The target is a DUF1273 domain-containing protein from Oscillospiraceae.

Target sequence: MYKFFLDITIKTGYNMLTTISKGREIMKCGFIGHRDSVGIEREIYVCISELMKKGVNEFYSGGMGNFDKMCERTVKKLNGKIIFVPYNTKQVKLIDKLWYDDIVYPFSNKEYSKYDIPNRNKWLVDNSDVLICHVYKNGGAKNTLIYAEKKNKKIFYI

Starting minibinder sequence: MLEALKKMDDAEFEAFLKKKLNGEDAKDLFAQFKKIKAGKEDEVDDDFQFLLETILKELLMEKQ

In silico complex, binder last:
Amino acid sequence: MYKFFLDITIKTGYNMLTTISKGREIMKCGFIGHRDSVGIEREIYVCISELMKKGVNEFYSGGMGNFDKMCERTVKKLNGKIIFVPYNTKQVKLIDKLWYDDIVYPFSNKEYSKYDIPNRNKWLVDNSDVLICHVYKNGGAKNTLIYAEKKNKKIFYI
Amino acid sequence: MLEALKKMDDAEFEAFLKKKLNGEDAKDLFAQFKKIKAGKEDEVDDDFQFLLETILKELLMEKQ
């Protein structure tokens, strides 16, 4: 267990303890992962539990796949707050609103656009202080991770 | 939802896409839908597949 915590910290390219302890600001954590992720609930639990011990209690989710759902379940189990970030206002009609503690609308668009999801993902990265990711193949999650890395975001790799 | 996309009538779905998107986006997304129906979903950007599935869910809700 302690070695796993240390391994997460070493992988980030930033010292998690130093970065999280620099201020008194409430930090947001976003999720980056694939629709078909499975079998990493323990790693997610360890990561989210440690982040919450450091005062990261609000989590942005796009709600779009197994990684997001595993993270959401973990946050709720640990009494954290999950905040839904729709890529389109219509998406809100399709979710269980009681599952989420809040909804944050990055855009007010009513019509669909083929860029809706990439644009929401960039907003989520820009508005997260830290990110957790599980990315092992090409696709939207990989593109989002590349964007987060270009922006020098604090990323915990699971 | 992938199987629901594959079973969706082409003309009905194309008409719905044109109703919900601008013409260029509807054309581009319909091309991605046709790849999915041909069993080429691994050639489709997963963000486009997610969006197509969301639009299909809205279509199915409107038919109820």
């Amino acid at each position: 267990m302690y070695k796993f915590f240390l391994d997460i910290t070493i992988k980030t390219g930033y010292n998690m303890l130093t970065t999280i302890s620099k201020g008194r600001e409430i930090m947001k954590c976003g999720f980056i992962g694939h629709r078909d992720s499975v079998g990493i609930e323990r790693e997610i639990y360890v990561c989210i539990s440690e982040l919450m011990k450091k005062g990261v209690n609000e989590f942005y989710s796009g709600g779009m796949g197994n990684f997001d759902k595993m993270c959401e379940r973990t946050v709720k189990k640990l009494n954290g707050k999950i905040i839904f970030v729709p890529y389109n206002t219509k998406q809100v009609k399709l979710i269980d609103k009681l599952w989420y503690d809040d909804i944050v609308y990055p855009f007010s668009n009513k019509e669909y656009s083929k860029y809706d999801i990439p644009n929401r993902n960039k907003w989520l990265v820009d508005n997260s202080d830290v990110l957790i990711c599980h990315v092992y193949k090409n696709g939207g999650a990989k593109n989002t991770l590349i964007y987060a890395e270009k922006k020098n975001k604090k990323i915990f790799y699971i | 939802m992938l199987e629901a996309l594959k079973k969706m009538d082409d003309a009905e779905f194309e008409a719905f896409l044109k109703k919900k998107l601008n013409g260029e986006d509807a054309k581009d997304l319909f091309a991605q839908f046709k790849k999915i129906k041909a069993g080429k979903e691994d050639e489709v950007d997963d963000d486009f597949q997610f969006l197509l599935e969301t639009i299909l869910k809205e279509l199915l809700m409107e038919k109820q």

All structures here are computed, and the effect of each edit is judged from the predicted interface rather than measured.

Step 1 makes F48M+E53D+I55K, which ranks far worse than the starting design, our initial reference. In the reference, binder F48 rests against target K114, binder E53 forms a salt bridge with target R35, and binder I55 lies on target Y112. The variant has no reliable pose, so its contacts cannot be read. A shorter acid might fall short of the arginine, and lysine might suit an aromatic surface less well than isoleucine, but the edits cannot be judged separately.

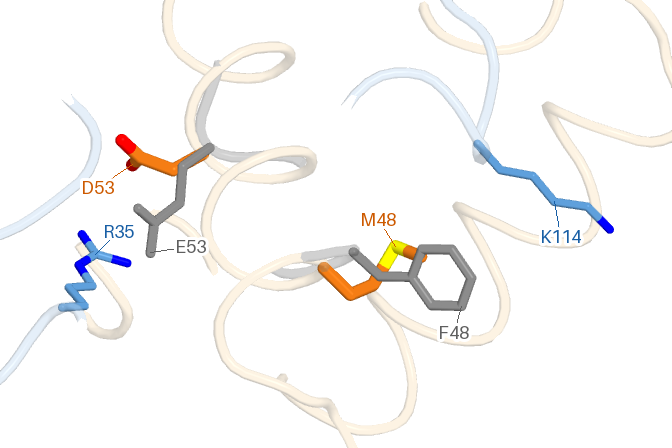
F48M and E53D are laid onto the earlier design's pose near target R35 and K114, with old side chains gray, new ones orange and target residues blue. These views use one predicted model apiece and draw its polar contacts as dashes; the description keeps to bonds found in a majority of the models.

Step 2, E24Q, ranks about the same. Neither glutamate nor glutamine at this position in binder helix 3 keeps a steady contact with the target, which probably explains why removing the charge matters little. The edit is not kept.

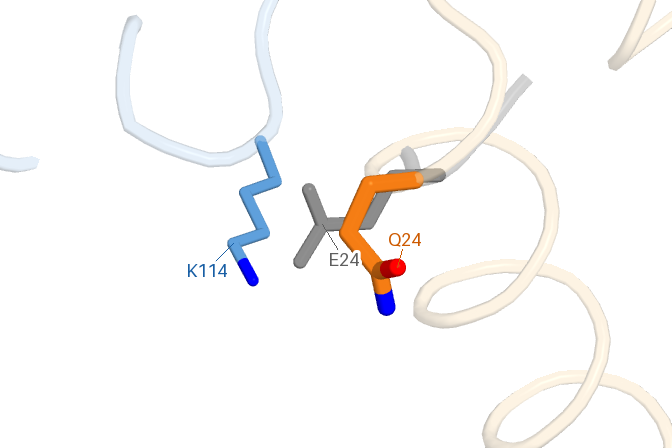
E24Q is shown with target K114.

With D25E+D28T+F48K, step 3 comes out far behind in the prediction. All three binder positions originally meet target K114: D25 hydrogen-bonds to its backbone, D28 pairs with its charge, and F48 lies against it. The model cannot place the variant with confidence. Removing an acid and adding a lysine plausibly makes this pocket less welcoming to a positive side chain.

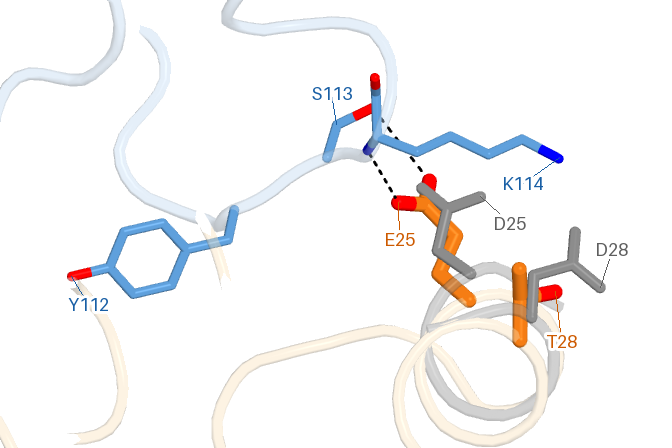
D25E and D28T are shown with target Y112, S113 and K114.

Step 4 tries D46W+F50Y+K57E and yields a much poorer predicted binder. Binder D46 had touched target G139 and hydrogen-bonded to the backbone of G140; tryptophan leans on target R35 instead. Binder Y50 retains target M64 and I117 but trades R35 for Y87, while binder E57 settles against target L94, which the lysine only grazed. Binder L29 also leaves target K114. The lost backbone bond may contribute, though no single edit can be blamed.

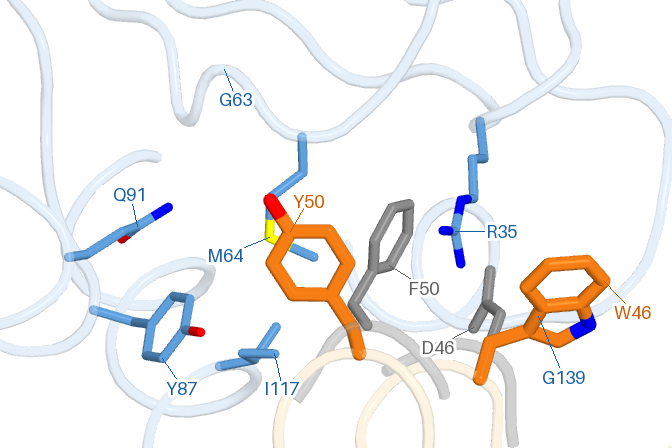
F50Y and D46W are shown among target R35, M64, Y87, I117 and G139.

D47A+L51W+E53D, in step 5, ranks far lower and gives no trustworthy pose. In the reference, binder D47 touches target I117, and binder L51 fits among target Y87, Y112 and K114. Tryptophan may be too bulky for that enclosed spot, although the acid facing target R35 is shortened at the same time.

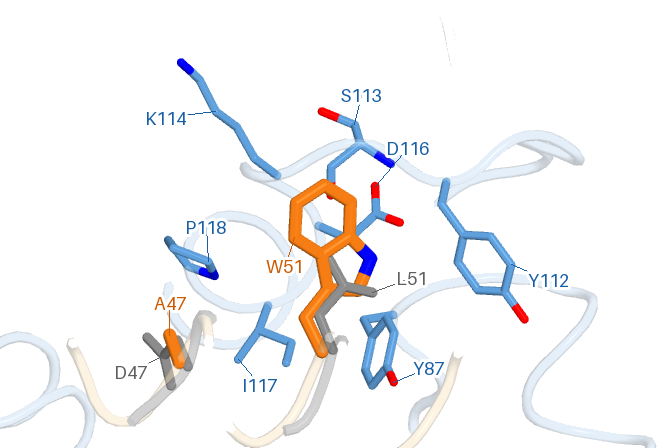
L51W and D47A are laid onto the earlier design's pose near target Y87, Y112, K114 and I117.

Step 6 makes F50I alone, and the prediction is essentially unchanged. Isoleucine covers the same target residues as phenylalanine, R35, M64 and I117, suggesting that this patch accepts a nonpolar side chain without needing a ring. Binder L29 loses touch with target K114 at no evident cost. The reference keeps F50.

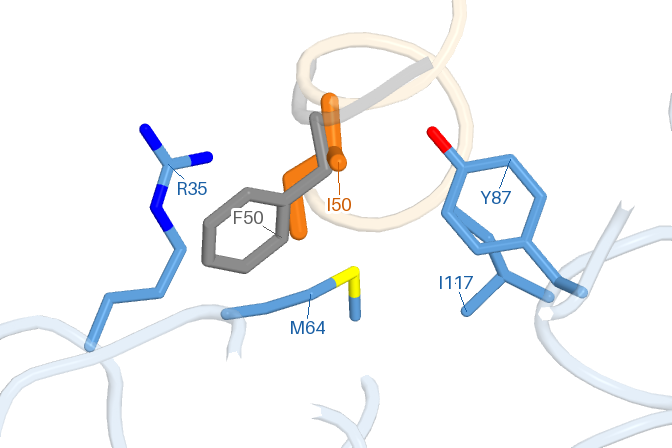
F50I is shown with target R35, M64, Y87 and I117.

In step 7, L29V+F50I+E53R is expected to be a much weaker binder, and its placement is uncertain. Since F50I is tolerated alone, suspicion falls on the other edits or on the combination. Valine shortens the binder's reach toward target K114, while E53R replaces the salt-bridge partner of target R35 with another positive charge, a likely source of repulsion.

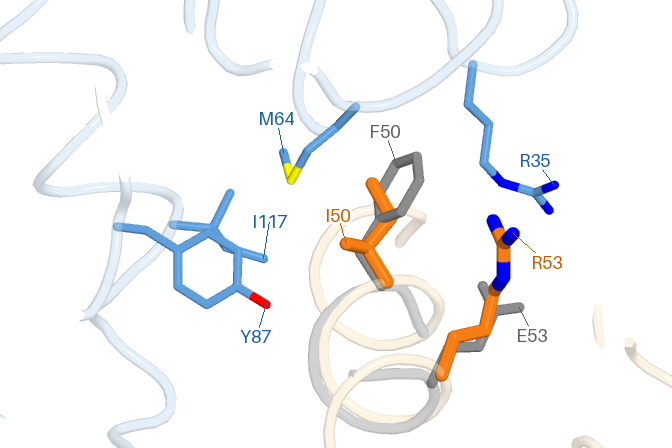
F50I and E53R are shown with target R35, M64, Y87 and I117.

Step 8, D47N+F50D+M61E, ranks worse. Binder N47 still touches target I117, and binder E61 gives up the methionine's faint contact with target L94. Binder D50 gains a salt bridge with target R35, which binder D46 and Q49 now also touch, but it no longer covers target M64 and I117. The new charge pair may be a poor exchange for that nonpolar contact.

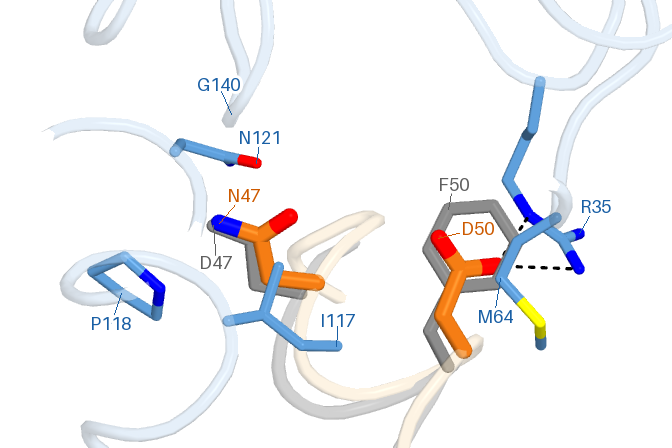
F50D and D47N are shown near target R35, M64, I117 and P118.

K20E+D47R+E58L puts step 9 far behind the reference, with no dependable pose. Binder K20 had rested on target Y112, sharing a backbone hydrogen bond with it, and lay near the like charge of target K90. Reversing that charge looks helpful in isolation. However, leucine cannot reproduce binder E58's salt bridge to target K90 or its hydrogen bond to Y112, and binder R47 brings a long, positive side chain to the site beside target I117.

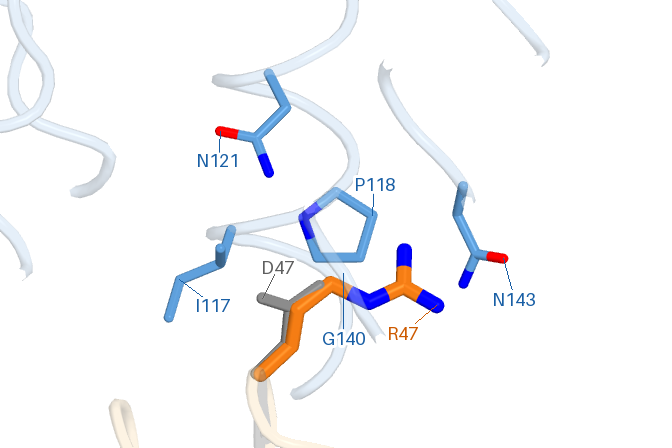
D47R is laid onto the earlier design's pose near target I117, P118 and N121.

The single edit D28K in step 10 ranks lower. The binder's salt bridge from position 28 to target K114 disappears, and the new lysine hardly reaches that residue. Binder E24 takes over the charge pairing, while binder L29 loses its contact. The substitute bridge apparently does not compensate, which argues for an acid at position 28.

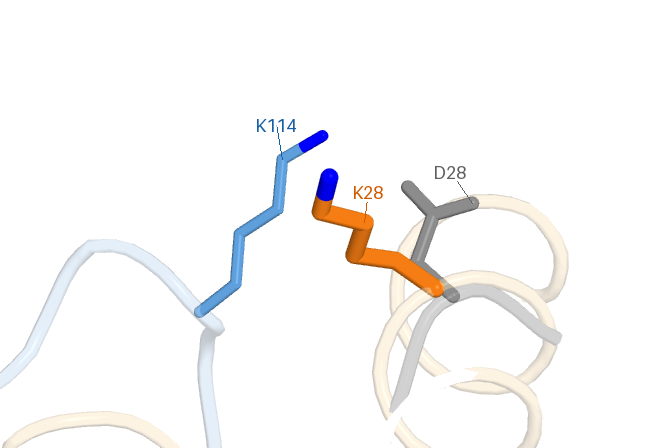
D28K is shown with target K114.

Step 11 makes F50N, a poorer predicted binder. Asparagine hydrogen-bonds to target R35 and still touches M64, but leaves I117. Binder D46 now lies against target R35 and loses its bond to the G140 backbone, and binder L29 leaves target K114. Set beside the tolerated isoleucine, this suggests that nonpolar bulk at position 50 is worth more than an added hydrogen bond.

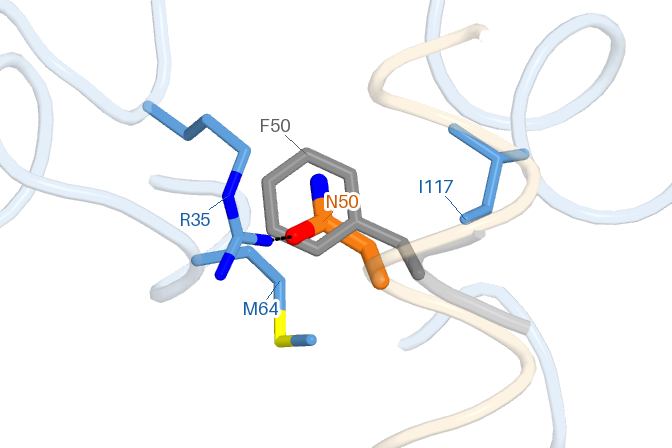
F50N is shown with target R35, M64 and I117.

For step 12, D45S+D46S+T54V ranks far worse, and the model finds no convincing pose. Binder D45 only brushed target N143, but binder D46 bonded to the target G140 backbone and binder T54 to target Y87. Valine has threonine's shape without its hydroxyl, so it cannot make that side-chain bond. The loss of two acids may also matter.

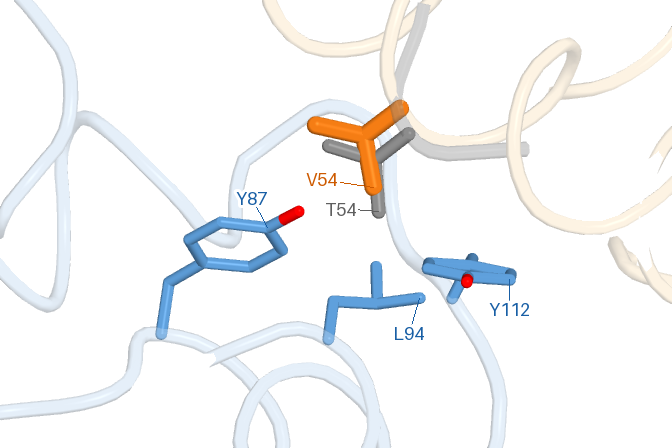
T54V is shown with target Y87, L94 and Y112.

Step 13 combines K20G+F48D+L51W and comes out far behind in the prediction. Again there is no reliable pose to inspect. Glycine removes the binder side chain lying on target Y112, and aspartate replaces the ring beside target K114. Both variants carrying L51W have fared badly, consistent with crowding, though neither isolates it.

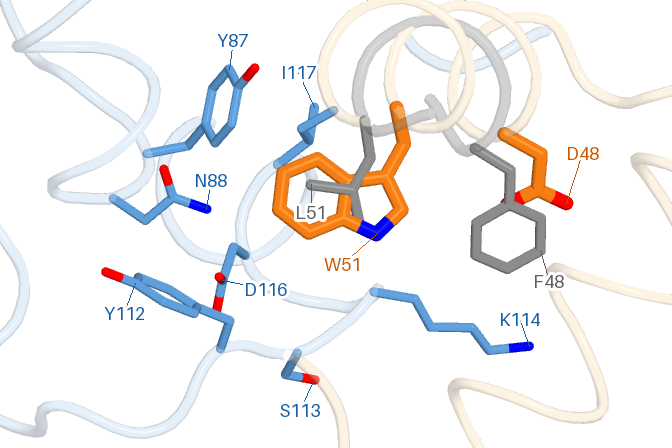
L51W and F48D are shown near target Y87, Y112, K114 and I117.

L29Y+F48A+M61T, step 14, is expected to bind more weakly. Binder Y29 maintains contact with target K114, but binder A48 and T61 have no steady partners. Elsewhere, binder K20 lets go of target Y112 and binder L21 of target S113, while binder D46 gains a backbone hydrogen bond with target R35. A looser hold on the target's Y112 to K114 loop may explain the decline.

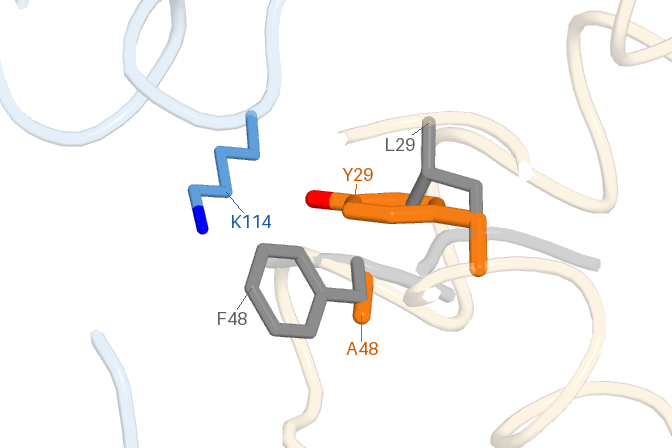
L29Y and F48A are shown with target K114.

Step 15 makes T54D, which ranks better and becomes the reference. Aspartate preserves the hydrogen bond to target Y87 and now touches L94, in place of threonine's packing against Y87 and Y112. Binder F50 gains contact with target G65, while binder L29 leaves target K114. A carboxylate is a strong acceptor for a tyrosine hydroxyl, which may account for the gain.

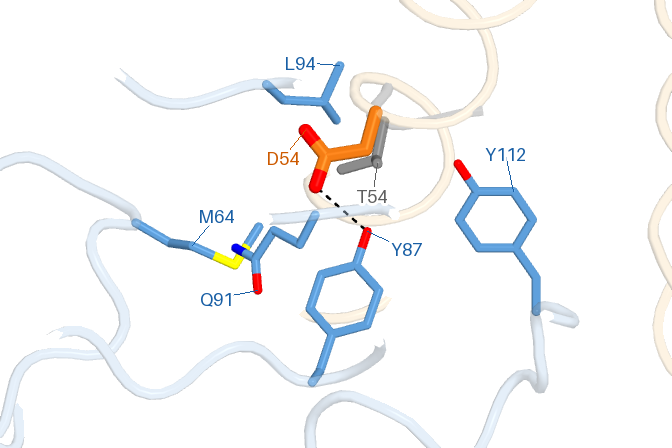
T54D is shown among target M64, Y87, Q91, L94 and Y112.

Step 16 adds L21F+D46E+I55M and comes out ahead in the prediction, so all three edits are carried forward. Binder F21 keeps the leucine's contacts with target Y112 and S113, and binder M55 stays on target Y112. The clearest change is at binder position 46, where aspartate in the current reference simply rested on target R35. The longer glutamate hydrogen-bonds to target H34 and the R35 backbone, despite approaching the like charge of target D36. Binder L29 and L51 gain contact with target K114, while L51 leaves target Y112 and binder E58 loses its bridge to target K90. The extra reach is an appealing explanation, but the credit belongs to the set.

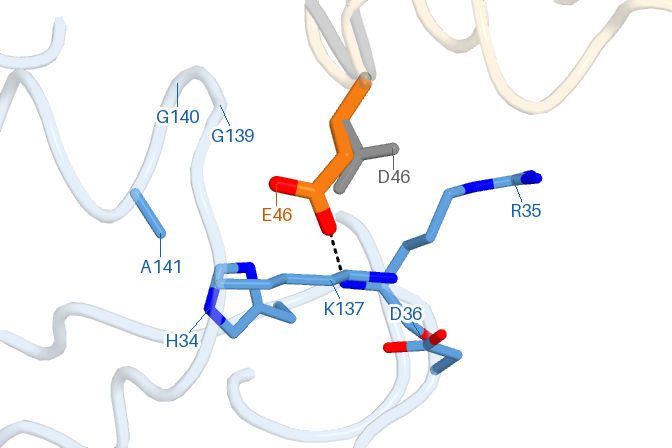
D46E is shown with target H34, R35, D36, G139 and G140.

With D25A+F50Q+E53Q, step 17 ranks far lower. Alanine loses the binder's hydrogen bond to the target K114 backbone, and binder L29 also leaves that residue. Binder Q50 hydrogen-bonds to target R35 and touches M64 and I117, where phenylalanine had covered R35, M64 and G65. Binder Q53 reduces the salt bridge with target R35 to a neutral hydrogen bond. The binder's hold on two separate target sites probably weakens at once.

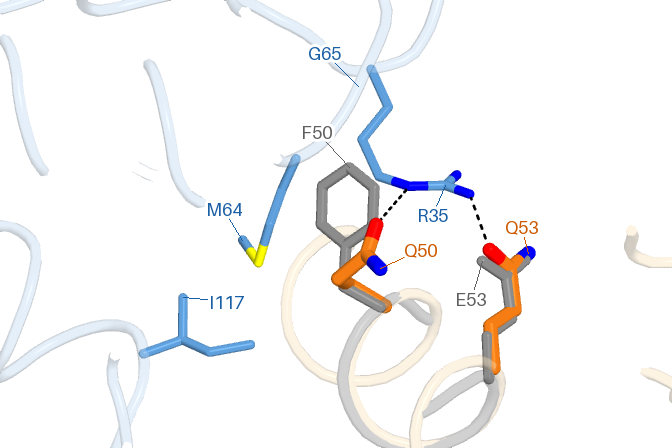
F50Q and E53Q are shown with target R35, M64, G65 and I117.

Step 18 tries D47N alone, and the result is a much poorer predicted binder. The aspartate had lain against target I117 and P118. Asparagine keeps I117 and hydrogen-bonds to the target K114 backbone, and the whole pose shifts. Binder D25 loses its own bond to that backbone, while binder K20 and F21 part from target Y112 and S113, respectively. New contacts from binder F50 to target I117 and binder D54 to target R35 seem insufficient to offset the move.

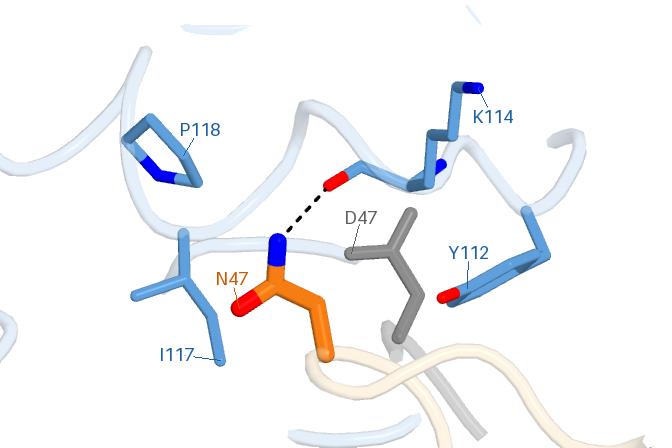
D47N is shown near target Y112, K114, I117 and P118, with the old binder laid onto the new pose.

In step 19, D45N+D47N+F48Y ranks higher and becomes the reference. Binder N45, like the aspartate before it, only skims target G139, G140 and N143. Binder N47 this time stays on target I117 and P118, and binder Y48 touches target K114 more lightly than phenylalanine did. These contacts do not explain the gain. The contrast with step 18 does show that an edit's effect can depend on its neighbors.

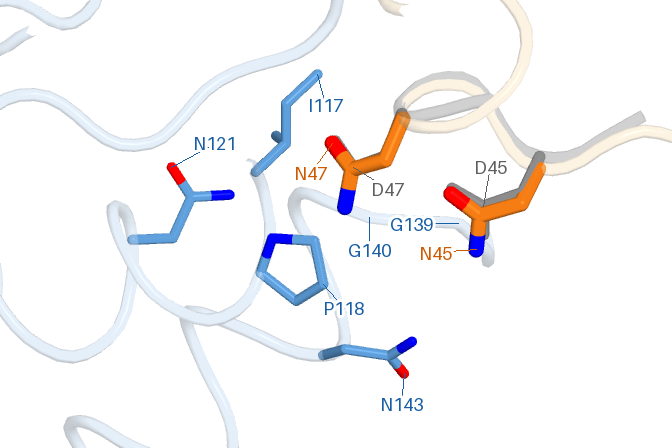
D47N and D45N are shown near target I117, P118, G139, G140 and N143.

The best design overall carries L21F+D45N+D46E+D47N+F48Y+T54D+I55M. It ranks far better than the start, and its interface is predicted with confidence.

Final sequence: MLEALKKMDDAEFEAFLKKKFNGEDAKDLFAQFKKIKAGKEDEVNENYQFLLEDMLKELLMEKQ

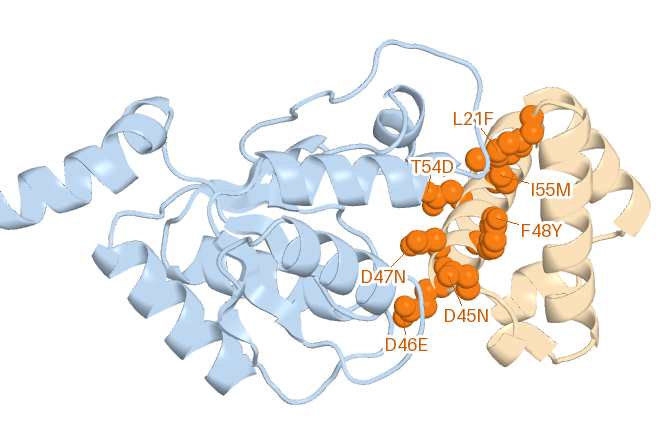
The final complex shows the target in pale blue and the binder in pale orange, with side chains that differ from the start as orange spheres.

The predictions favor a binder that holds the target's Y112 to K114 loop while laying helix 4 across the neighboring surface. Around target K114, they favor acids at binder positions 25 and 28, the first bonding to the backbone and the second pairing with the charge. The best design covers target Y112 with binder K20, F21 and M55, and binder E58 hydrogen-bonds to it while forming a salt bridge with target K93.

Along helix 4, the favored pattern is glutamate at binder position 46 for target H34 and the nearby backbone, phenylalanine or isoleucine at 50 over target M64, leucine at 51 beside target Y87, glutamate at 53 for target R35, and aspartate at 54 to accept a hydrogen bond from target Y87. Single edits support the choices at 28, 50 and 54; the rest lean on contacts and combined edits.

The predictions disfavor a positive charge at binder position 28, a small polar residue at 50, and asparagine at 47 without the accompanying N45 and Y48. More tentatively, they also argue against tryptophan at 51 and against shortening, neutralizing or reversing the acid at 53.